The starting design is an antibody Fv modelled against the ParE toxin of a type II toxin-antitoxin system (parDE) from an uncultured archaeon.

Target: MVNFEVLIDEDAQKFLDNLPEKNQENVRSKLMLLEEDPFPGPGGNKELLNPKQKKLYRLHISRNYTAFYHIFSEEKTVRILWLGHIGQAHNLYGRFKN

Starting design: VH: QVQLQESGPGLVAPSQSLSITCTVSGFSLTDYAVNWVRQPPGKGLEWLGMIFDDGITDYNSALKSRLSISKDNSKSQVFLKMNSLHTDDTARYYCARLYDGKGLYWGQGTTLTVSS VL: DIVLTQSPASLSASVGETVTITCRASGNIGKNLAWYQQKQGKSPQLLVYYADNLADGVPSRFSGSGSGTQYSLKINSLQPEDFGSYYCQHLFIVPLTFGGGTKLEIK

Co-folded model of the target and the binder:
């Protein structure tokens, strides 16, 4: 199918760069799956969280990582807004918990 | 294969401190987060906190001032410490592995009794 | 902190009946919800993850559903080995809190 370009925002890139190389490779491989299909499907590792203004998606990455991202369908682009440990996206959560 | 085994003192007096050790096998503490959960007799489950693969910790806010979680990766051990014990801290204490945000895989638990 | 409210707190049912347990979250947790079964004297065991996925080895008579703030665990054709306590837990934003539990007793 049509491939998406995955772009990683500065703060997410900083988190990724600070991981051990093995963990960086694992995370990058999971983010690459968004190039082929960034939309939710069976299994539940990708999820639409339904923010008021912009759709926000969550990807669970193996072990204990989570990414939050936007999809720009016309530009065929995925932007990774946040990458970190599961449960630690408190600032981001406050915008869509309603 | 995957196993978590808790060990602790069993009986402690009020105002003293608790130390419980979780010894794990079948996985590496550098790969997975470990949670601590307690259950008072006849009551529900209370999440205490967790330690991630890189050593970052998070705690139940109600207990944060008295609670500390640490680990020794080379010994495959996770430690729960709690200060200023009350009789209300009497419970079964569990350690549990978190897998991919799916849920917890639990140890057998160890009972702590806090009695004056 | 996100509070999970389970209902009912206790429930009696006969073998062969269908029961439903609910869990309500105080804020949107998406499908980041797990269900556990705890038999008396035993550790909890994972039943359902991501709200509606059965864990390995769990009988198909169990099913989970829900999203947002409303979740349910359904047990079809209740068996004698199903009595015990059931807990929901969210795994979205720390603290990763549990619901208050539901005790299921066989009539």
């Amino acid at each position: 199918m049509v491939n998406f370009e995955v772009l990683i925002d500065e703060d997410a890139q900083k988190f990724l760069d600070n991981l051990p190389e093995k963990n960086q490779e694992n995370v990058r491989s999971k983010l690459m799956l968004l190039e082929e299909d960034p939309f939710p499907g069976p299994g539940g590792n990708k999820e639409l969280l339904n923010p008021k203004q912009k759709k926000l998606y969550r990807l669970h990455i193996s072990r204990n990582y989570t990414a939050f991202y936007h999809i720009f369908s016309e530009e065929k682009t995925v932007r990774i807004l946040w990458l970190g440990h599961i449960g630690q996206a408190h600032n981001l959560y406050g915008r869509f918990k309603n | 294969q995957v196993q978590l085994q808790e060990s602790g003192p069993g009986l402690v007096a009020p105002s003293q401190s608790l130390s419980i050790t979780c010894t794990v096998s079948g996985f590496s503490l550098t790969d997975y987060a470990v949670n601590w959960v307690r259950q008072p007799p006849g009551k529900g489950l209370e999440w205490l906190g967790m330690i991630f693969d890189d050593g970052i910790t998070d705690y139940n806010s109600a207990l944060k001032s008295r609670l500390s979680i640490s680990k020794d990766n080379s010994k495959s051990q996770v430690f729960l410490k709690m200060n200023s014990l009350h009789t209300d801290d009497t419970a079964r204490y569990y350690c549990a592995r978190l897998y991919d945000g799916k849920g917890l895989y639990w140890g057998q638990g160890t009972t702590l009794t806090v009695s004056s | 902190d996100i509070v999970l409210t389970q209902s009912p707190a206790s429930l009696s049912a006969s073998v062969g009946e269908t029961v439903t347990i609910t869990c309500r979250a105080s804020g949107n947790i998406g499908k980041n919800l797990a269900w556990y079964q705890q038999k008396q004297g035993k550790s909890p065991q994972l039943l359902v993850y991501y709200a509606d996925n059965l864990a390995d080895g769990v009988p198909s008579r169990f099913s989970g559903s829900g999203s947002g703030t409303q979740y349910s665990l359904k047990i079809n054709s209740l068996q004698p080995e199903d009595f015990g306590s059931y807990y929901c837990q969210h795994l979205f934003i720390v603290p990763l809190t549990f619901g208050g539990g539901t005790k299921l007793e066989i009539k």

Heavy- and light-chain residues carry the prefixes H: and L:, and target residues have none. Numbering is sequential along each chain and follows no antibody scheme.

The heavy chain meets Arg63, Tyr65, His85 and Gln88, largely through aspartates. In the light chain, CDR-L1 and CDR-L2 face the strand residues Glu47, Arg58 and His60, while CDR-L3 lies along the stretch from Gly87 to Tyr93. Every structure and effect described here comes from computer prediction, and none is measured.

## Variant 1: L:Phe92Ile

L:Phe92, in CDR-L3, rests against Leu49, Phe68 and Tyr93. Should isoleucine here be a priority when choosing binders to make?

Result: Yes, predicted binding rises, and the mutation is kept.

Isoleucine gives up Leu49 and Phe68 but retains Tyr93 and reaches Phe96. Nearby, L:Asn28 gains a hydrogen bond to the Phe96 backbone, and across the interface the H:Ala33 backbone bonds to Asn64. A compact hydrophobic side chain may let these helical aromatics settle more comfortably against the light chain.

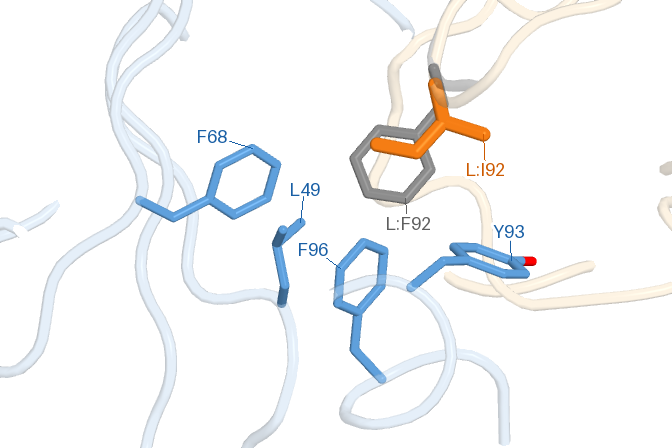
L:Phe92Ile with Leu49, Phe68, Tyr93 and Phe96, showing the old side chain in gray, the new one in orange and the target in blue. The close-ups each come from a single predicted structure, whose polar contacts are dashed; the text follows the consensus of the predictions, so the two can differ.

## Variant 2: L:Ile92Tyr

L:Ile92 now touches Tyr93 and Phe96. What affinity change is expected with tyrosine in its place?

Result: A large predicted decrease, so isoleucine stays.

Tyrosine contacts only Phe68. The heavy chain gains contacts around His85 but loses some at Arg63, Asn64 and Tyr65, suggesting that the bulky ring disturbs the seating of the whole Fv.

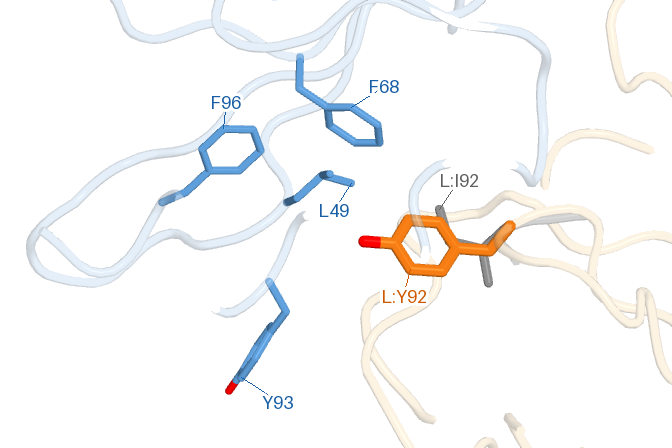
L:Ile92Tyr with Leu49, Phe68, Tyr93 and Phe96.

## Variant 3: H:Ala33Asn

H:Ala33, in CDR-H1, hydrogen-bonds to Asn64 through its backbone. Would asparagine make a stronger or a weaker candidate?

Result: Much weaker, the prediction suggests, and alanine remains.

The variant cannot be placed reliably, so its contacts are unknown. A backbone bond needs no polar side chain, and the larger residue may simply crowd Asn64.

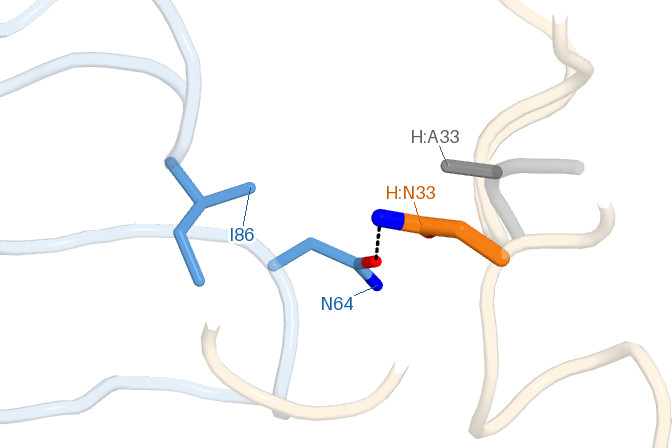
H:Ala33Asn with Asn64 and Ile86.

## Variant 4: H:Tyr32Arg and H:Asp100Tyr

H:Tyr32 leans on Arg63. H:Asp100, in CDR-H3, touches Ser62 and hydrogen-bonds to the Arg63 backbone. Is this variant expected to bind worse?

Result: Yes, far worse in the model, and both mutations are dropped.

No dependable binding arrangement emerges. Adding a positive charge and removing a negative one beside Arg63 is plausibly unfavorable, though the two effects cannot be separated.

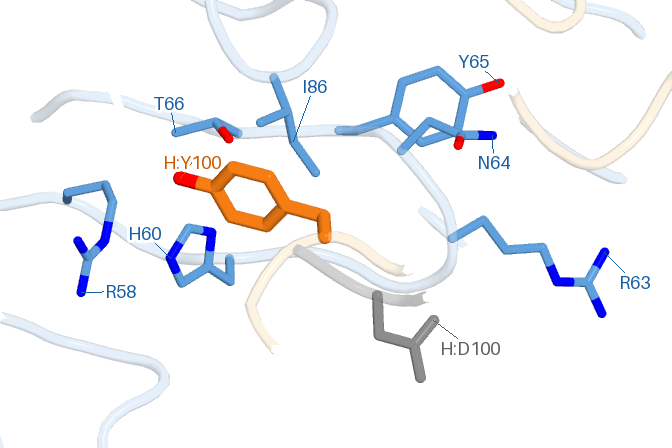
H:Asp100Tyr laid onto the earlier design's pose, with nearby residues including His60, Arg63, Asn64 and Tyr65.

## Variant 5: L:Ile93Thr

L:Ile93 lies against Gly87, Ala89 and His90. Is predicted binding lower or higher with threonine?

Result: Much lower, so isoleucine is retained.

The modelled complex becomes uncertain. Threonine is also branched, but it is smaller and more polar, and probably covers this surface less well.

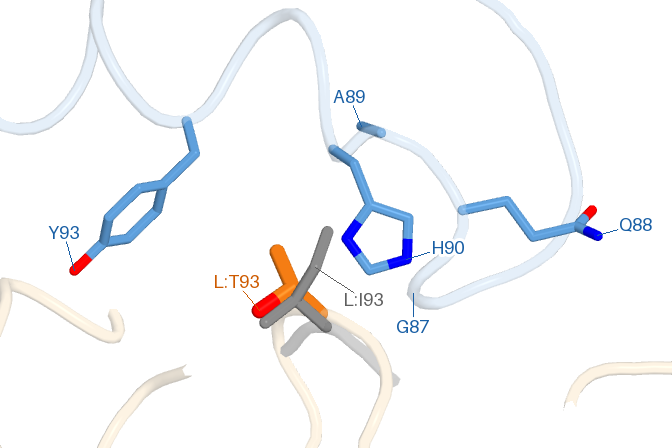
L:Ile93Thr with Gly87, Gln88, Ala89, His90 and Tyr93.

## Variant 6: H:Asp58Val

H:Asp58, in CDR-H2, hydrogen-bonds to the loop residue Gln88. Does the valine variant deserve priority?

Result: No, predicted binding falls sharply, and it is set aside.

Its position on the target is unresolved. Valine's side chain cannot form hydrogen bonds, so leaving Gln88 without its partner is a likely cost.

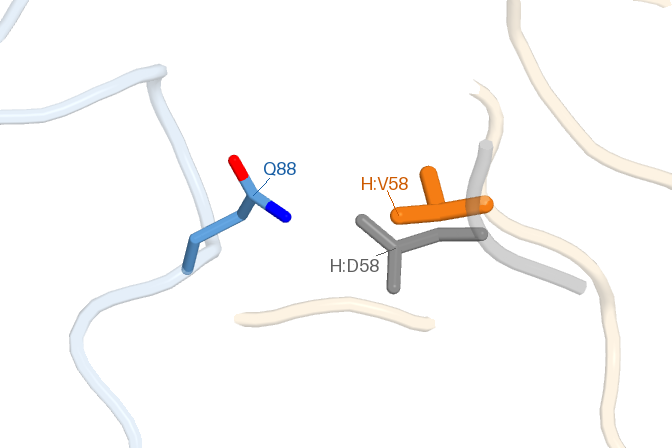
H:Asp58Val with Gln88.

## Variant 7: H:Leu98Asn and H:Asp100His

In CDR-H3, H:Leu98 contacts Ile86, while H:Asp100 meets Ser62 and the Arg63 backbone. How is affinity expected to change?

Result: A steep predicted drop, and neither mutation is kept.

There is no trustworthy structure to inspect. Losing a hydrophobic partner for Ile86 could hurt, as could losing the carboxylate. Like variant 4, this replaces H:Asp100 alongside another residue, so its individual importance remains open.

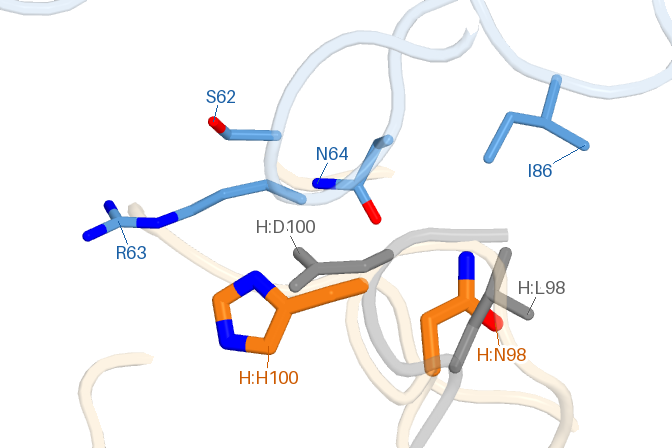
H:Leu98Asn and H:Asp100His laid onto the earlier design's pose, with Ser62, Arg63, Asn64 and Ile86.

## Variant 8: L:Asn28Glu

L:Asn28, in CDR-L1, hydrogen-bonds to the backbones of Leu49 and Phe96, and its own backbone bonds to Tyr93 and Lys97. Would glutamate give a stronger or a weaker candidate?

Result: Far weaker by prediction, so asparagine stays.

The model finds no convincing fit. Asparagine's amide can both donate and accept hydrogen bonds, whereas the longer glutamate normally only accepts, which probably suits this backbone-lined site poorly.

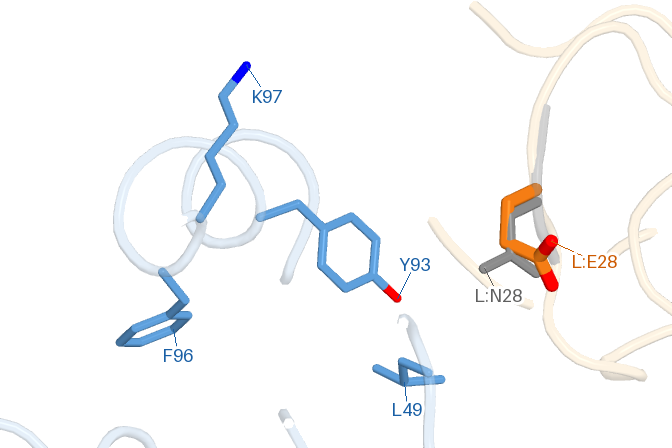
L:Asn28Glu with Leu49, Tyr93, Phe96 and Lys97.

## Variant 9: L:Tyr50Ser

L:Tyr50, in CDR-L2, sits against Gly44 and His60. Is the serine variant likely to bind worse?

Result: Yes, it is predicted to be much worse and is discarded.

Its placement is unreliable. Serine keeps a hydroxyl but lacks the broad ring that can cover a glycine and a histidine together, which may explain the loss.

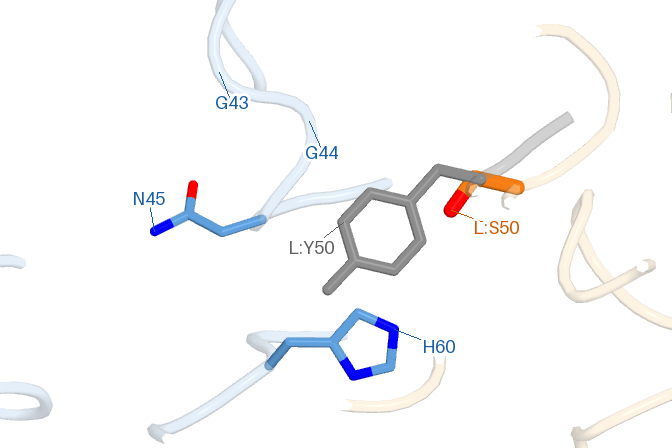
L:Tyr50Ser with Gly43, Gly44, Asn45 and His60.

## Variant 10: H:Thr30His

H:Thr30, in CDR-H1, only grazes Asn23. Is computed binding lower or higher with histidine?

Result: Far lower, and threonine remains.

The complex is no longer predicted with confidence. So faint a contact does not explain the drop, though an effect on the shape of the loop is possible.

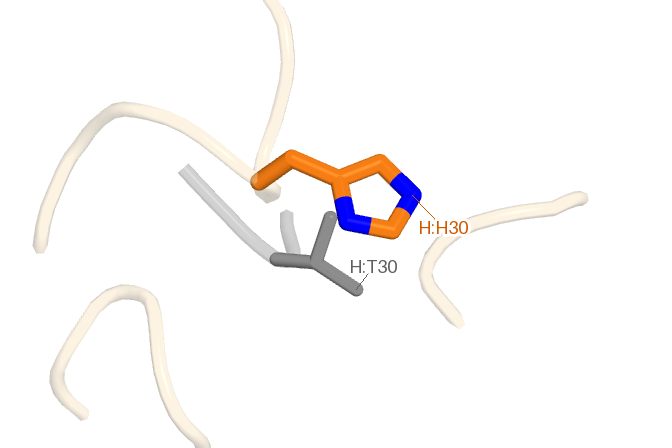
H:Thr30His, with no target residue close enough to be drawn.

## Variant 11: L:Lys31Asn

In the best design so far, L:Lys31 of CDR-L1 rests against Glu47. Should the asparagine variant be prioritized?

Result: Yes, modelled binding improves, and the mutation is carried forward.

Asparagine still touches Glu47, bonds to it through its backbone, and also hydrogen-bonds to Arg58 and the Gly44 backbone. L:Asn32 gains a bond to Glu47, and the heavy chain rearranges its contacts around Arg63 and Asn64. Lysine might seem the natural partner for a glutamate, but Arg58 is close too, and a short, neutral amide probably suits these mixed charges better.

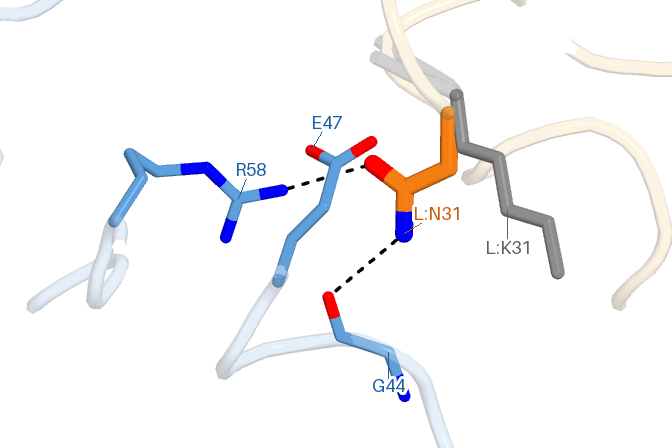
L:Lys31Asn with Gly44, Glu47 and Arg58.

## Variant 12: L:Leu91Arg and L:Ile92Arg

L:Leu91 just brushes Ile86, and L:Ile92 contacts Tyr93 and Phe96. What affinity change is expected from arginine at both positions?

Result: A large computed decrease, so both are rejected.

No reliable complex forms in the model. Long, charged side chains probably fit poorly among these hydrophobic neighbors, although either mutation could be responsible.

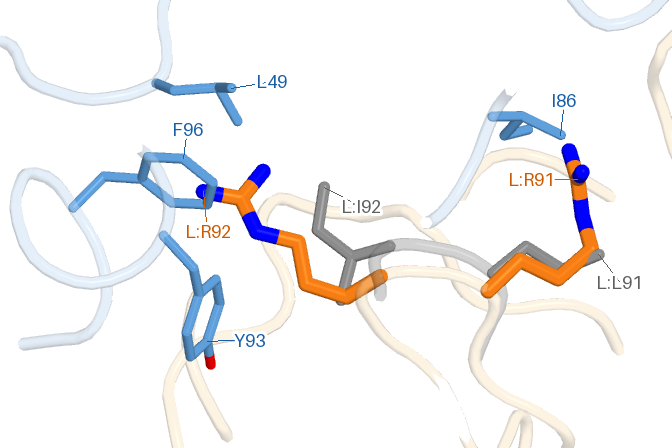
L:Leu91Arg and L:Ile92Arg laid onto the earlier design's pose, with Leu49, Ile86, Tyr93 and Phe96.

## Variant 13: L:Asn32Ser and L:Val94Ile

L:Asn32 hydrogen-bonds to Glu47 and His60. L:Val94 lies against Gly87, and their backbones share a hydrogen bond. Would this pair of mutations make a stronger or a weaker candidate?

Result: Stronger, according to the prediction, and both are kept.

Serine gives up those bonds and only skims Arg58 and His60, while isoleucine preserves valine's contacts. These changes do not readily explain the gain. L:Asn31 now also bonds to His60, so serine may be making room for it, or isoleucine may cover Gly87 better. Neither mutation can be credited alone.

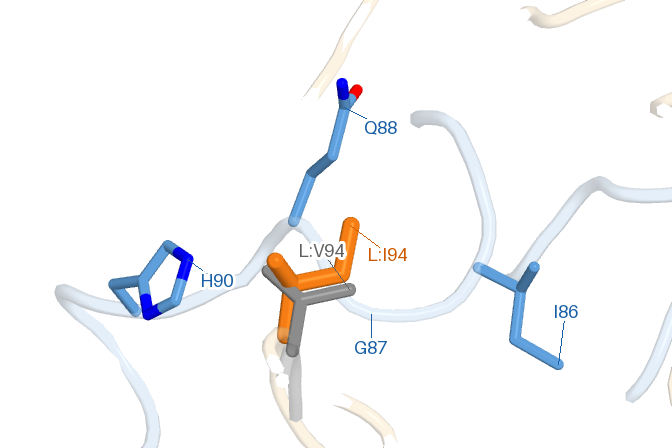
L:Val94Ile with Ile86, Gly87, Gln88 and His90.

## Variant 14: H:Thr30Ala and L:Leu91Asp

H:Thr30 makes a glancing contact with Asn23, as L:Leu91 does with Ile86 and Gly87. Is this variant going to bind worse in the model?

Result: Yes, much worse, and both mutations are dropped.

Its binding geometry is uncertain, and the faint original contacts explain little. A charge at L:91 may be hard to accommodate, as in variant 12, but H:Thr30 also proves sensitive in variant 10.

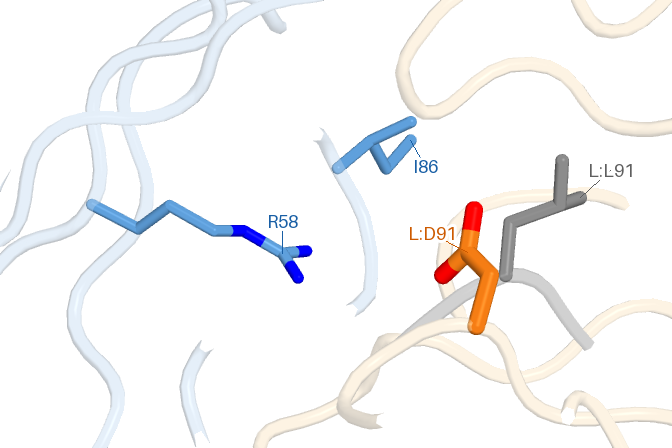
L:Leu91Asp with Arg58 and Ile86.

## Variant 15: H:Asp53Ala and H:Asp54Leu

In CDR-H2, H:Asp53 hydrogen-bonds to Asn23 and Tyr65, and H:Asp54 to His85. Is predicted binding lower or higher after these replacements?

Result: Much lower, so both aspartates stay.

The model cannot settle on an arrangement. Nonpolar side chains cannot replace those hydrogen bonds, a likely reason for the loss, though the share of each position is unknown.

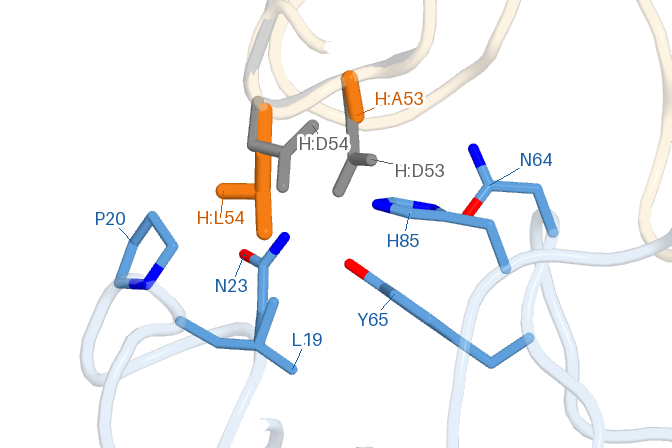
H:Asp53Ala and H:Asp54Leu laid onto the earlier design's pose, with nearby residues including Asn23, Tyr65 and His85.

## Variant 16: L:Ile92Phe and L:Ile94Val

L:Ile92 touches Tyr93 and Phe96, and L:Ile94 holds Gly87. Should restoring the starting residues at both positions be a priority?

Result: No, predicted binding falls a long way, and the isoleucines remain.

Phenylalanine reaches Leu49 and Phe68 as well as Tyr93 and Phe96, and valine keeps the Gly87 contacts. However, L:Asn28 loses its backbone bond to Lys97. Together with variants 1 and 2, this suggests that a ring at L:92 fits less well despite touching more residues, although the valine may contribute.

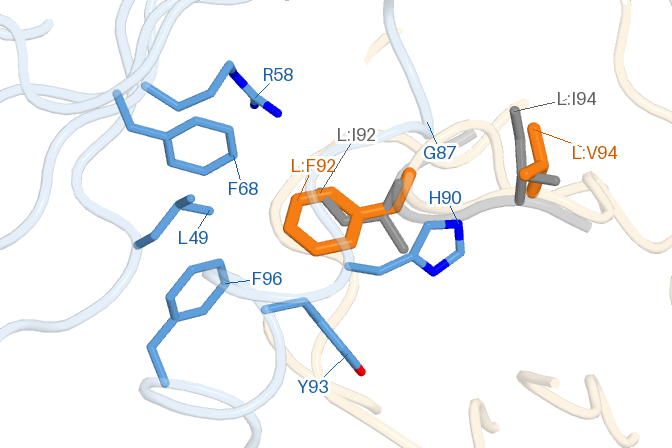
L:Ile92Phe and L:Ile94Val with nearby residues including Leu49, Phe68, Gly87, Tyr93 and Phe96.

## What the predictions favor

The best design overall is variant 13, which carries L:Lys31Asn, L:Asn32Ser, L:Phe92Ile and L:Val94Ile. It is predicted to bind far better than the start, with a confidently modelled interface.

Final design: VH: QVQLQESGPGLVAPSQSLSITCTVSGFSLTDYAVNWVRQPPGKGLEWLGMIFDDGITDYNSALKSRLSISKDNSKSQVFLKMNSLHTDDTARYYCARLYDGKGLYWGQGTTLTVSS VL: DIVLTQSPASLSASVGETVTITCRASGNIGNSLAWYQQKQGKSPQLLVYYADNLADGVPSRFSGSGSGTQYSLKINSLQPEDFGSYYCQHLIIIPLTFGGGTKLEIK

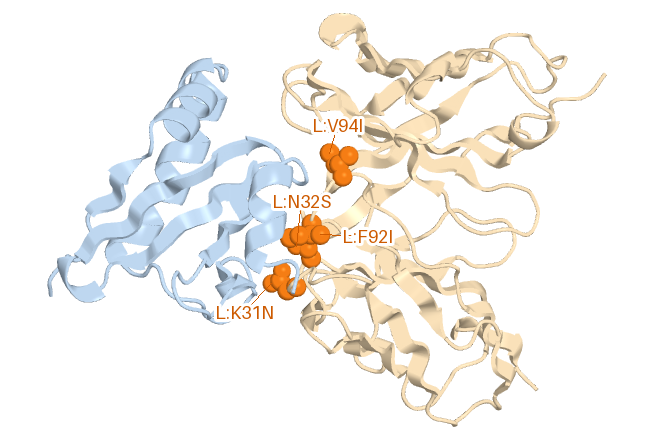
The whole final complex, with the target in pale blue, the binder in pale orange and side chains that differ from the start as orange spheres.

Along the target's Gly87 to Phe96 surface, the predictions favor branched hydrophobic side chains, with isoleucine at L:92 and L:93. Isoleucine at L:94 is supported together with serine at L:32. Short, neutral amides suit CDR-L1: L:Asn28 bonds to target backbone, and L:Asn31 engages Glu47, Arg58 and His60. Beside them, Gly44 and His60 appear to want the ring of L:Tyr50.

On the heavy chain, the predictions favor leaving things as they are. H:Asp58 serves Gln88, and H:Ala33 is best left small beside Asn64. With evidence only from paired mutations, H:Asp53 and H:Asp54 suit Asn23, Tyr65 and His85, while H:Tyr32, H:Leu98 and H:Asp100 suit the loop at Arg63 and Asn64.

They argue against aromatic rings at L:92, a small polar residue at L:93, nonpolar replacements for the CDR-H2 aspartates and, less certainly, charges at L:91 and L:92. Even a position as lightly engaged as H:Thr30 should not be assumed free to change.